The starting design was a 125-residue nanobody, modelled against a helical surface of the lysozyme inhibitor LprI-like N-terminal domain-containing protein from Dyella halodurans. All structures and outcomes here were computed, and none was confirmed by experiment.

Target sequence, possibly a single domain of the protein: MQATAAPPTHDYANQYDNCLTNAGGINNGTVEACSSSVDAEVKREMNATYGRLHARLKAQSPGDADKLEDTQMAWLAYRNGQCSLATTYVGSPMHGYCPMMLNIQRLEDLREMAGQ

Starting nanobody: QVQLVESGGGSVQAGGSLRLSCVASGDTSSIYAMGWFRQAPGKEREGVAALLRKSRATYYADSVKGRFTVSLDNAKNTVYLQMNSLKPEDTALYYCAADTRPGPMIYERGDMDYWGQGTQVTVSA

Computed backbone of the complex, before any changes:
Amino acid sequence: MQATAAPPTHDYANQYDNCLTNAGGINNGTVEACSSSVDAEVKREMNATYGRLHARLKAQSPGDADKLEDTQMAWLAYRNGQCSLATTYVGSPMHGYCPMMLNIQRLEDLREMAGQ
Amino acid sequence: QVQLVESGGGSVQAGGSLRLSCVASGDTSSIYAMGWFRQAPGKEREGVAALLRKSRATYYADSVKGRFTVSLDNAKNTVYLQMNSLKPEDTALYYCAADTRPGPMIYERGDMDYWGQGTQVTVSA
Repeated sequence: MQATAAPPTHDYANQYDNCLTNAGGINNGTVEACSSSVDAEVKREMNATYGRLHARLKAQSPGDADKLEDTQMAWLAYRNGQCSLATTYVGSPMHGYCPMMLNIQRLEDLREMAGQ
Repeated sequence: QVQLVESGGGSVQAGGSLRLSCVASGDTSSIYAMGWFRQAPGKEREGVAALLRKSRATYYADSVKGRFTVSLDNAKNTVYLQMNSLKPEDTALYYCAADTRPGPMIYERGDMDYWGQGTQVTVSA
């Protein structure tokens, strides 16, 4: 296996802040670039964590695997609706920032369920 | 070992409708999720709609919500995309895709296990 232990969820928030500092501060361009970069890593880790959790649930309690599938689909709809509203009513930088933050929170929840 | 064949593409004026079909064959019992992706010239492929095979839960990209409907006919191993109120920006090559493994971001993935060859949709102003 090539993968090593993933950083804790709070490290992604620090990673984002460091990206902004290295890019010279907060503006629409740096927010978009840094949120996109961190979000790509968060999504990769979420994919791995969800896969492990789902496989375990399917083996031990298939009904709970089905419930995980349904809650994840509902969560995706929530994330996209919320972030669409935030982009409109808080500001355009929320287009990238909002999904990154919600993905970080969801990853933490999935890690907790997976015993990480 | 899953094959996907799309049909139903064509040219239509803005405001029109089209219905895409995707027939799955082979080891269709292994399919976890199916979805539709599209790619306009010079742009990255993007997720349009997705459906979980077992629960029938659906997801739609914001740009198509309320206009497009994904559905599944298990007896025919066929997933459909009903596209209403079409706009010129919907012009793209539309792909059917299927996964045999669960994932947290079905409609956003560009790495689905199986892909059709695509069917062209062209919407004129």

Residues are numbered sequentially along each chain, without an antibody numbering scheme. The nanobody's CDR3 loop lay across the target from K43 and R79 to Y50 and H54. CDR2 covered the stretch from target D66 to N80, and CDR1 reached target E69. This design served as the first lead.

## Mutant 1: L52E

The first swap replaced L52 in CDR2, which rested against target E69 and M73, with glutamate. Predicted affinity was far lower, and the starting design remained the lead. The mutant could not be placed reliably on the target. Probably a carboxylate was repelled by E69 and nearby D70, while offering methionine a poorer partner than leucine had.

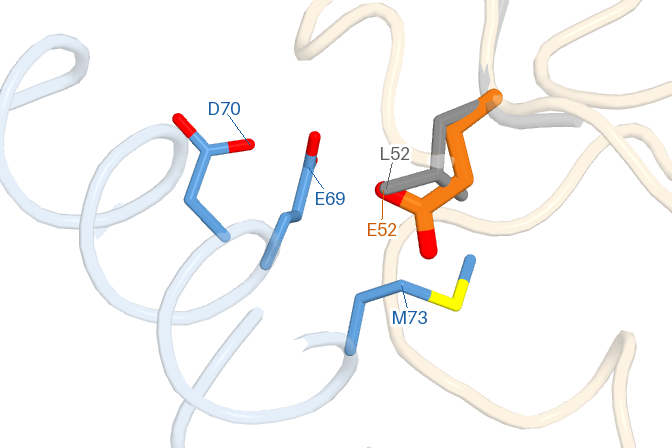
L52E laid onto the earlier design's pose near target E69, D70 and M73, with the old side chain gray, the new one orange and target residues blue. The close-ups each come from a single predicted structure, whose polar contacts are dashed; a bond that most other predictions lack is treated as absent in the text.

## Mutant 2: Y32K

In CDR1, Y32 leaned on target E69 and was exchanged for lysine. The modelled interaction became much weaker, and the swap was dropped. No trustworthy pose emerged. Although lysine might have paired with E69, the broad aromatic ring seems to have mattered more than an opposite charge.

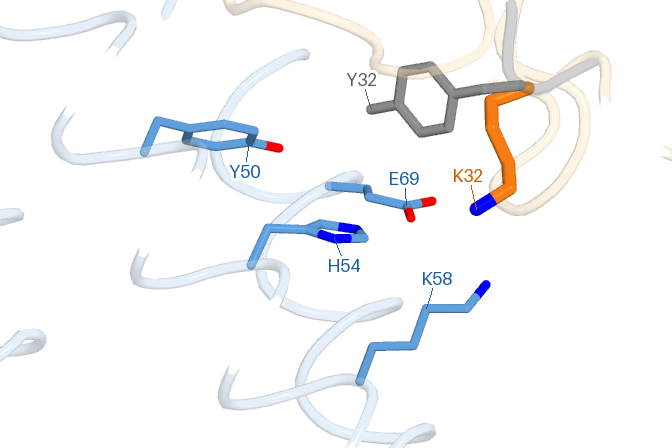
Y32K laid onto the earlier design's pose, with target Y50, H54, K58 and E69.

## Mutant 3: D99I

D99 in CDR3, which had no consistent contact with the target, became isoleucine. Predicted affinity rose, making this mutant the current lead. I99 stayed clear of the target too, but binder Y32 gained a hydrogen bond to target Y50. The effect was presumably indirect, with the nonpolar side chain changing how the loops settled together.

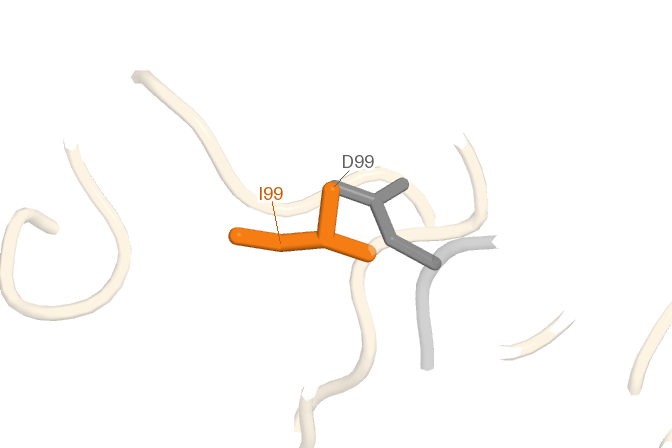
D99I, with no target residue close enough to be drawn.

## Mutant 4: K54D

This swap reversed the charge of K54 in CDR2, which lay against target D66 and formed a salt bridge with it. Predicted affinity hardly moved, and the lead was kept. D54 paired with target K58 instead, while binder S55 traded its hydrogen bond to target D70 for one to E69 and also touched D66. With both charges within reach, one ion pair apparently stood in for another.

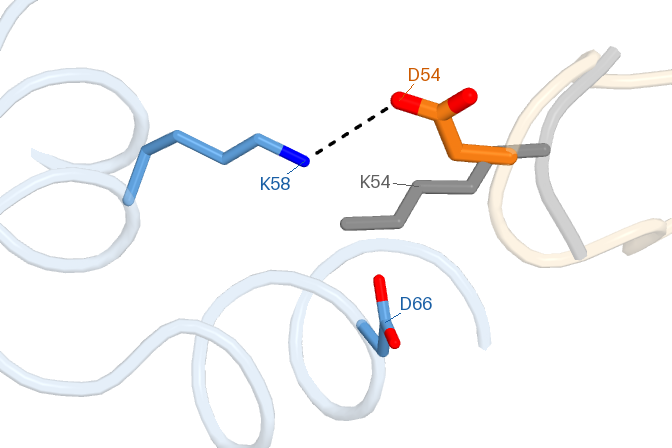
K54D with target K58 and D66.

## Mutant 5: E108W

Tryptophan took the place of E108, the CDR3 residue that formed salt bridges with target K43 and R79. The result was a steep fall in predicted affinity, and the lead stood. The model found no dependable arrangement for the complex. Losing the negative charge between two basic side chains was a likely cause, though the ring's bulk may have contributed.

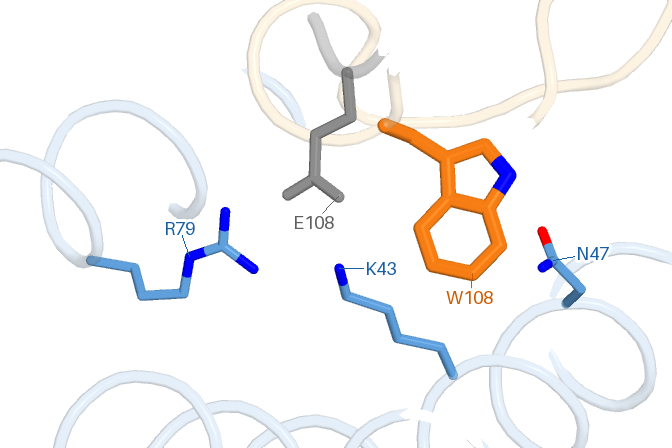
E108W laid onto the earlier design's pose, with target K43, N47 and R79.

## Mutant 6: K54R

Binder K54, the partner of target D66, was next changed to arginine. The modelled interaction was about as strong as before, so lysine stayed. R54 preserved the salt bridge, binder S55 again shifted from target D70 toward D66 and E69, and binder Y32 touched target H54. This position appeared able to use several charged side chains equally well.

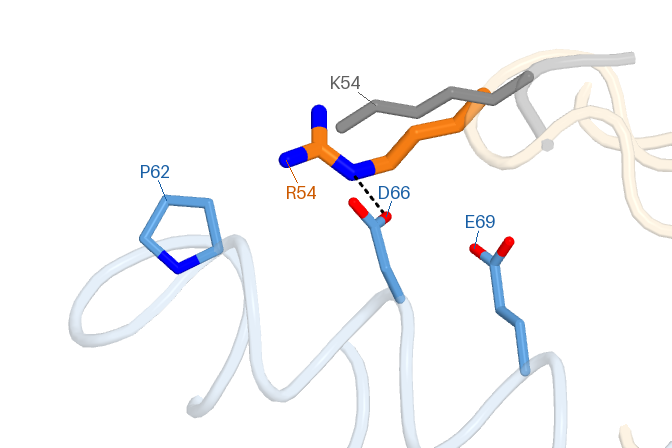
K54R with target P62, D66 and E69.

## Mutant 7: Y59K

Y59 in CDR2 sat against target A77 and hydrogen-bonded to N80. Swapping it for lysine lowered predicted affinity, and the change was not retained. K59 stretched along target M73, L76 and A77 but made no bond to N80. A flexible, charged chain was probably a poor substitute for a ring that held a polar group in place.

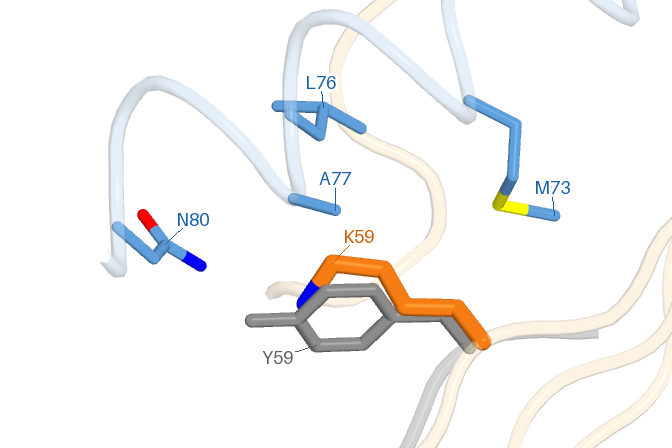
Y59K with target M73, L76, A77 and N80.

## Mutant 8: G103S

G103 in CDR3 only grazed target Y50, and this mutant gave it a serine side chain. The modelled interaction grew stronger, and G103S joined D99I in the current lead. S103 merely brushed target N47 and Y50, but its binder neighbour P102 now settled against Y50. Serine allows fewer backbone conformations than glycine and may have steadied the loop.

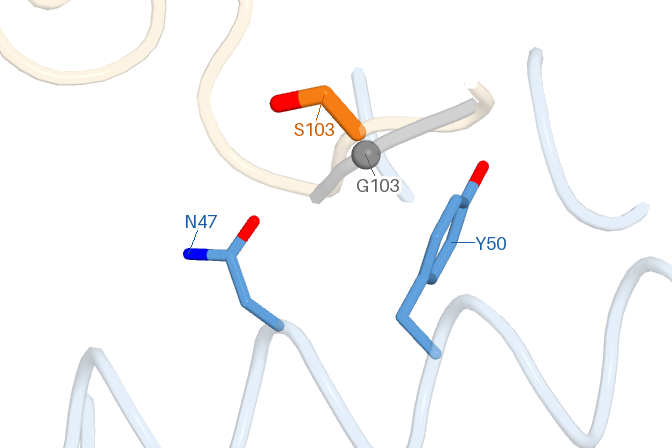
G103S with target N47 and Y50.

## Mutant 9: I106F

Phenylalanine was substituted for I106, a CDR3 residue in contact with target M73. Predicted affinity came out lower, leaving the lead unchanged. F106 reached both M73 and L76, while the hydrogen bond from binder S55 to target D70 disappeared. That bond had also been lost in mutants with no predicted penalty, so an awkward fit of the larger ring seems the likelier explanation.

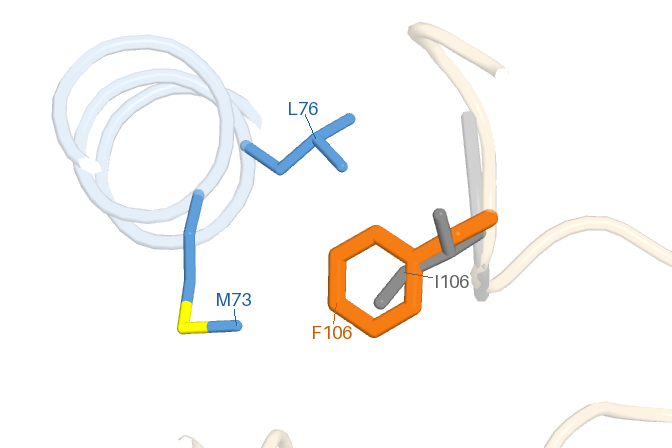
I106F with target M73 and L76.

## Mutant 10: P104Q

P104 in CDR3 nestled among target M46, N47, Y50 and Q72, with its backbone hydrogen-bonded to Q72. With glutamine in its place, the modelled interaction weakened sharply, and proline was retained. The mutant's position on the target was uncertain. Proline probably supplied both a compact nonpolar surface and a constrained backbone, neither of which glutamine could reproduce.

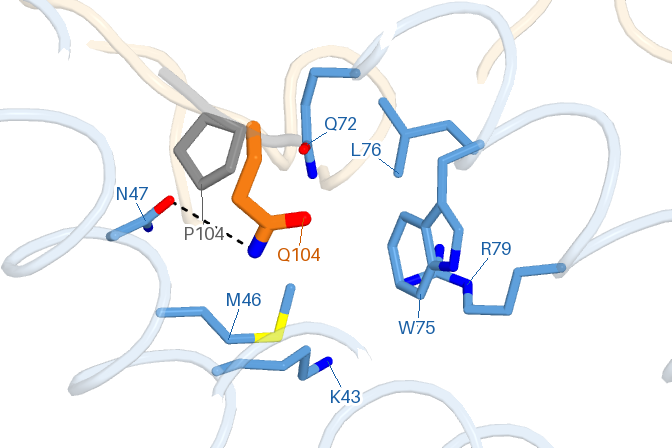
P104Q with target K43, M46, N47, Q72, W75, L76 and R79.

## Mutant 11: E108L

Here leucine replaced binder E108, the salt-bridge partner of target K43 and R79. Predicted affinity was much lower, and the swap was discarded. L108 made only glancing contact with K43. Binder Y107 gained a hydrogen bond to R79, but binder S55 and Y59 lost their contacts with target D70 and A77, respectively. Since leucine is close to glutamate in size, the result pointed to the missing charge more than to bulk.

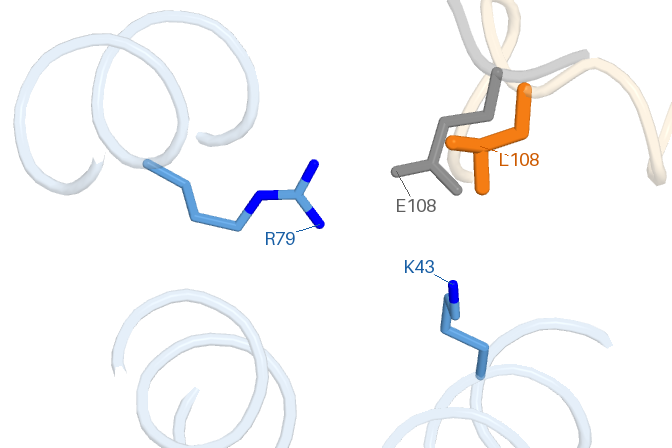
E108L with target K43 and R79.

## Mutant 12: L52P

Binder L52, lying against target E69 and M73, was changed to proline. The modelled interaction got weaker, so the lead kept its leucine. P52 touched M73 alone, and binder K54 left target D66 to end up near the like-charged K58. Proline may have both shortened the side chain's reach and distorted CDR2. Together with L52E, this suggested a need for a nonpolar residue of leucine's length.

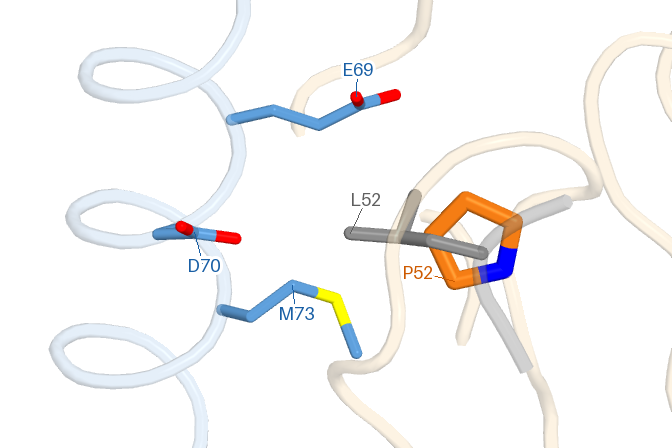
L52P with target E69, D70 and M73.

## Mutant 13: I106P

This swap put proline at binder position 106, where isoleucine touched target M73. There was no appreciable change in predicted affinity, and the lead stayed as it was. P106 kept the M73 contact, binder Y107 gained a hydrogen bond to target N80, and binder S55 lost its bond to D70. A compact nonpolar residue seemed sufficient here, in contrast to the larger phenylalanine.

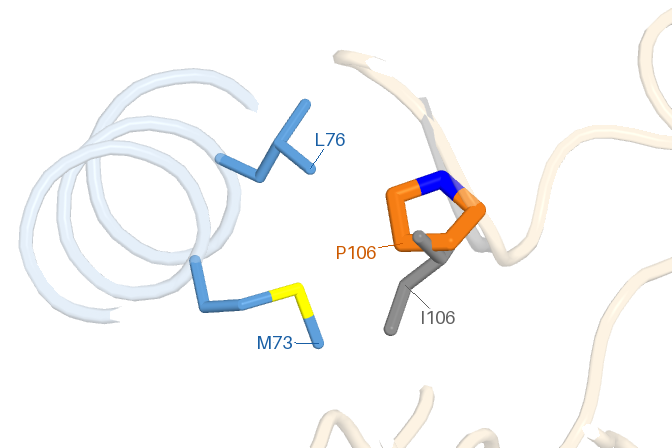
I106P with target M73 and L76.

## Mutant 14: E108W

Tryptophan was tried again at binder position 108, this time in the lead carrying G103S, where glutamate still paired with target K43 and R79. The modelled interaction was far weaker, and the mutant was set aside. Once more, no reliable pose was obtained. The altered loop apparently depended on the acidic side chain as its predecessor had.

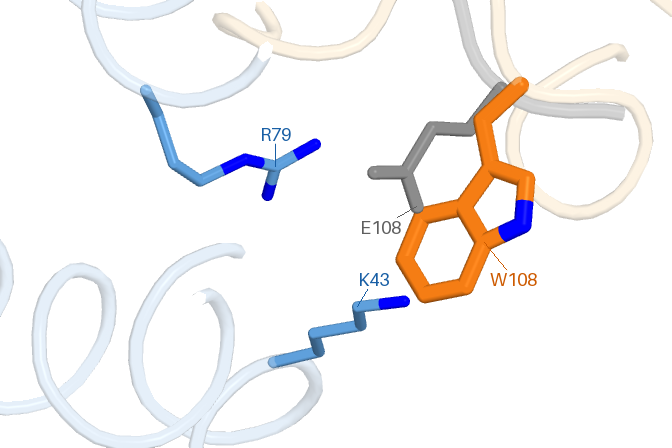
E108W laid onto the earlier design's pose, with target K43 and R79.

## Mutant 15: M105L

M105 in CDR3, which rested on target M46 and W75, was exchanged for leucine. Predicted affinity was higher, and the swap was carried into the current lead alongside D99I and G103S. L105 lay against target K43 and M46, no longer touching W75. The contacts alone did not explain the gain, though a branched, less flexible side chain may have fitted this nonpolar spot more readily.

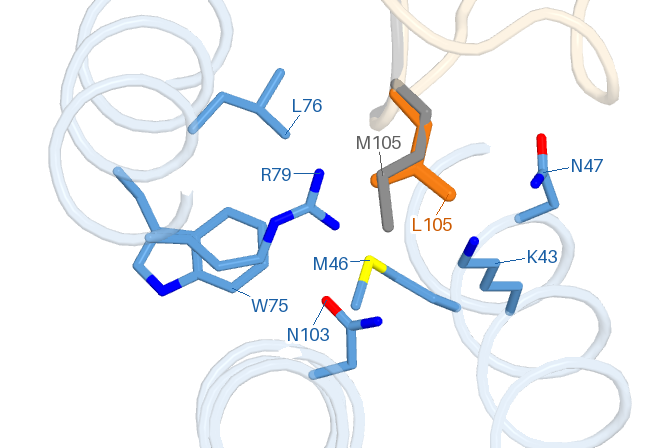
M105L with target K43, M46, N47, W75, L76, R79 and N103.

## Mutant 16: D111E

D111 in CDR3, hydrogen-bonded to target N47, was lengthened to glutamate. The modelled interaction held steady, and the swap was not adopted. E111 made the same bond, suggesting that either carboxylate could reach N47.

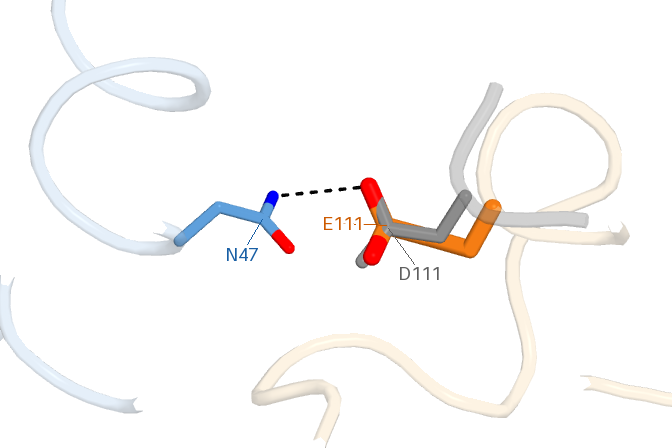
D111E with target N47.

## Mutant 17: S55Y

In the current lead, S55 of CDR2 made only light contact with target D70. Tyrosine at this position reduced predicted affinity and was not kept. Y55 found no lasting partner on the target, and binder K54 no longer lay snugly against target D66. The large ring may have disturbed the loop without adding anything in return.

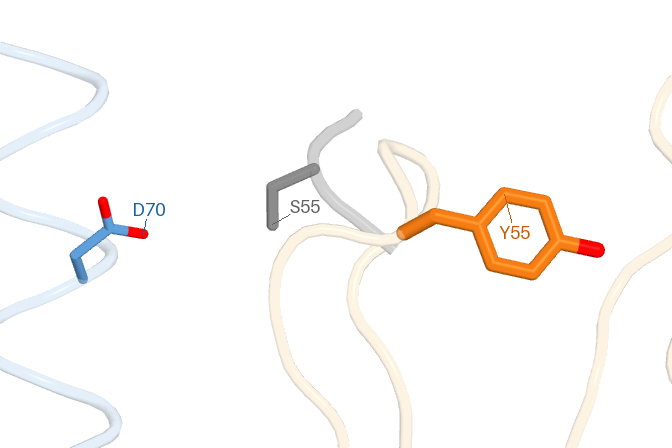
S55Y with target D70.

## Mutant 18: Y59H

Histidine replaced binder Y59, which touched target A77 and hydrogen-bonded to N80. Predicted affinity was essentially unchanged, and tyrosine remained. H59 kept the bond and lay against target M73, A77 and N80, while binder D62 gained a hydrogen bond to target S84. Unlike lysine, histidine offered a ring able to bond with N80, which probably explained why it was tolerated.

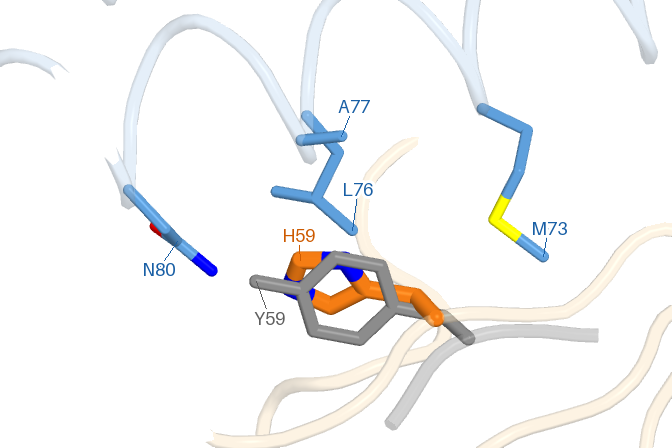
Y59H with target M73, L76, A77 and N80.

## The final design and its target

The best design combined D99I, G103S and M105L. Its interface was modelled with confidence, and its predicted affinity was far higher than that of the starting nanobody.

Final sequence: QVQLVESGGGSVQAGGSLRLSCVASGDTSSIYAMGWFRQAPGKEREGVAALLRKSRATYYADSVKGRFTVSLDNAKNTVYLQMNSLKPEDTALYYCAAITRPSPLIYERGDMDYWGQGTQVTVSA

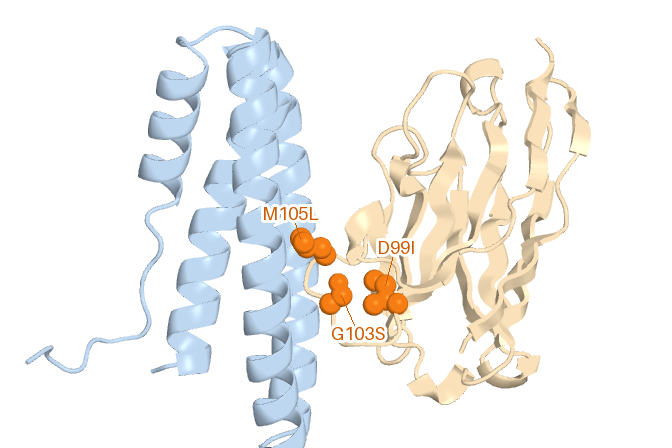
The final complex, with the target pale blue, the binder pale orange and the side chains that differ from the start shown as orange spheres.

The predictions favored a binder with an acidic residue at 108 facing target K43 and R79, and proline at 104 among target M46, N47, Y50 and Q72. They also favored tyrosine at 32 beside target Y50 and E69, and leucine at 52 against E69 and M73. Position 59 suited a ring able to hydrogen-bond to target N80, whether tyrosine or histidine. Position 106 suited a compact nonpolar residue on target M73, and leucine was preferred to methionine at 105, beside target K43 and M46. Isoleucine at 99 and serine at 103 seemed to help by shaping the loops, with little or no direct contact.

There was more latitude at binder position 54, which accepted either charge, and at 111, which accepted either acid. The changes to avoid, according to the predictions, were removing the charge at 108, exchanging proline 104 for a flexible polar residue, putting glutamate or proline at 52, replacing the rings at 32 or 59 with lysine, and adding aromatic bulk at 55 or 106.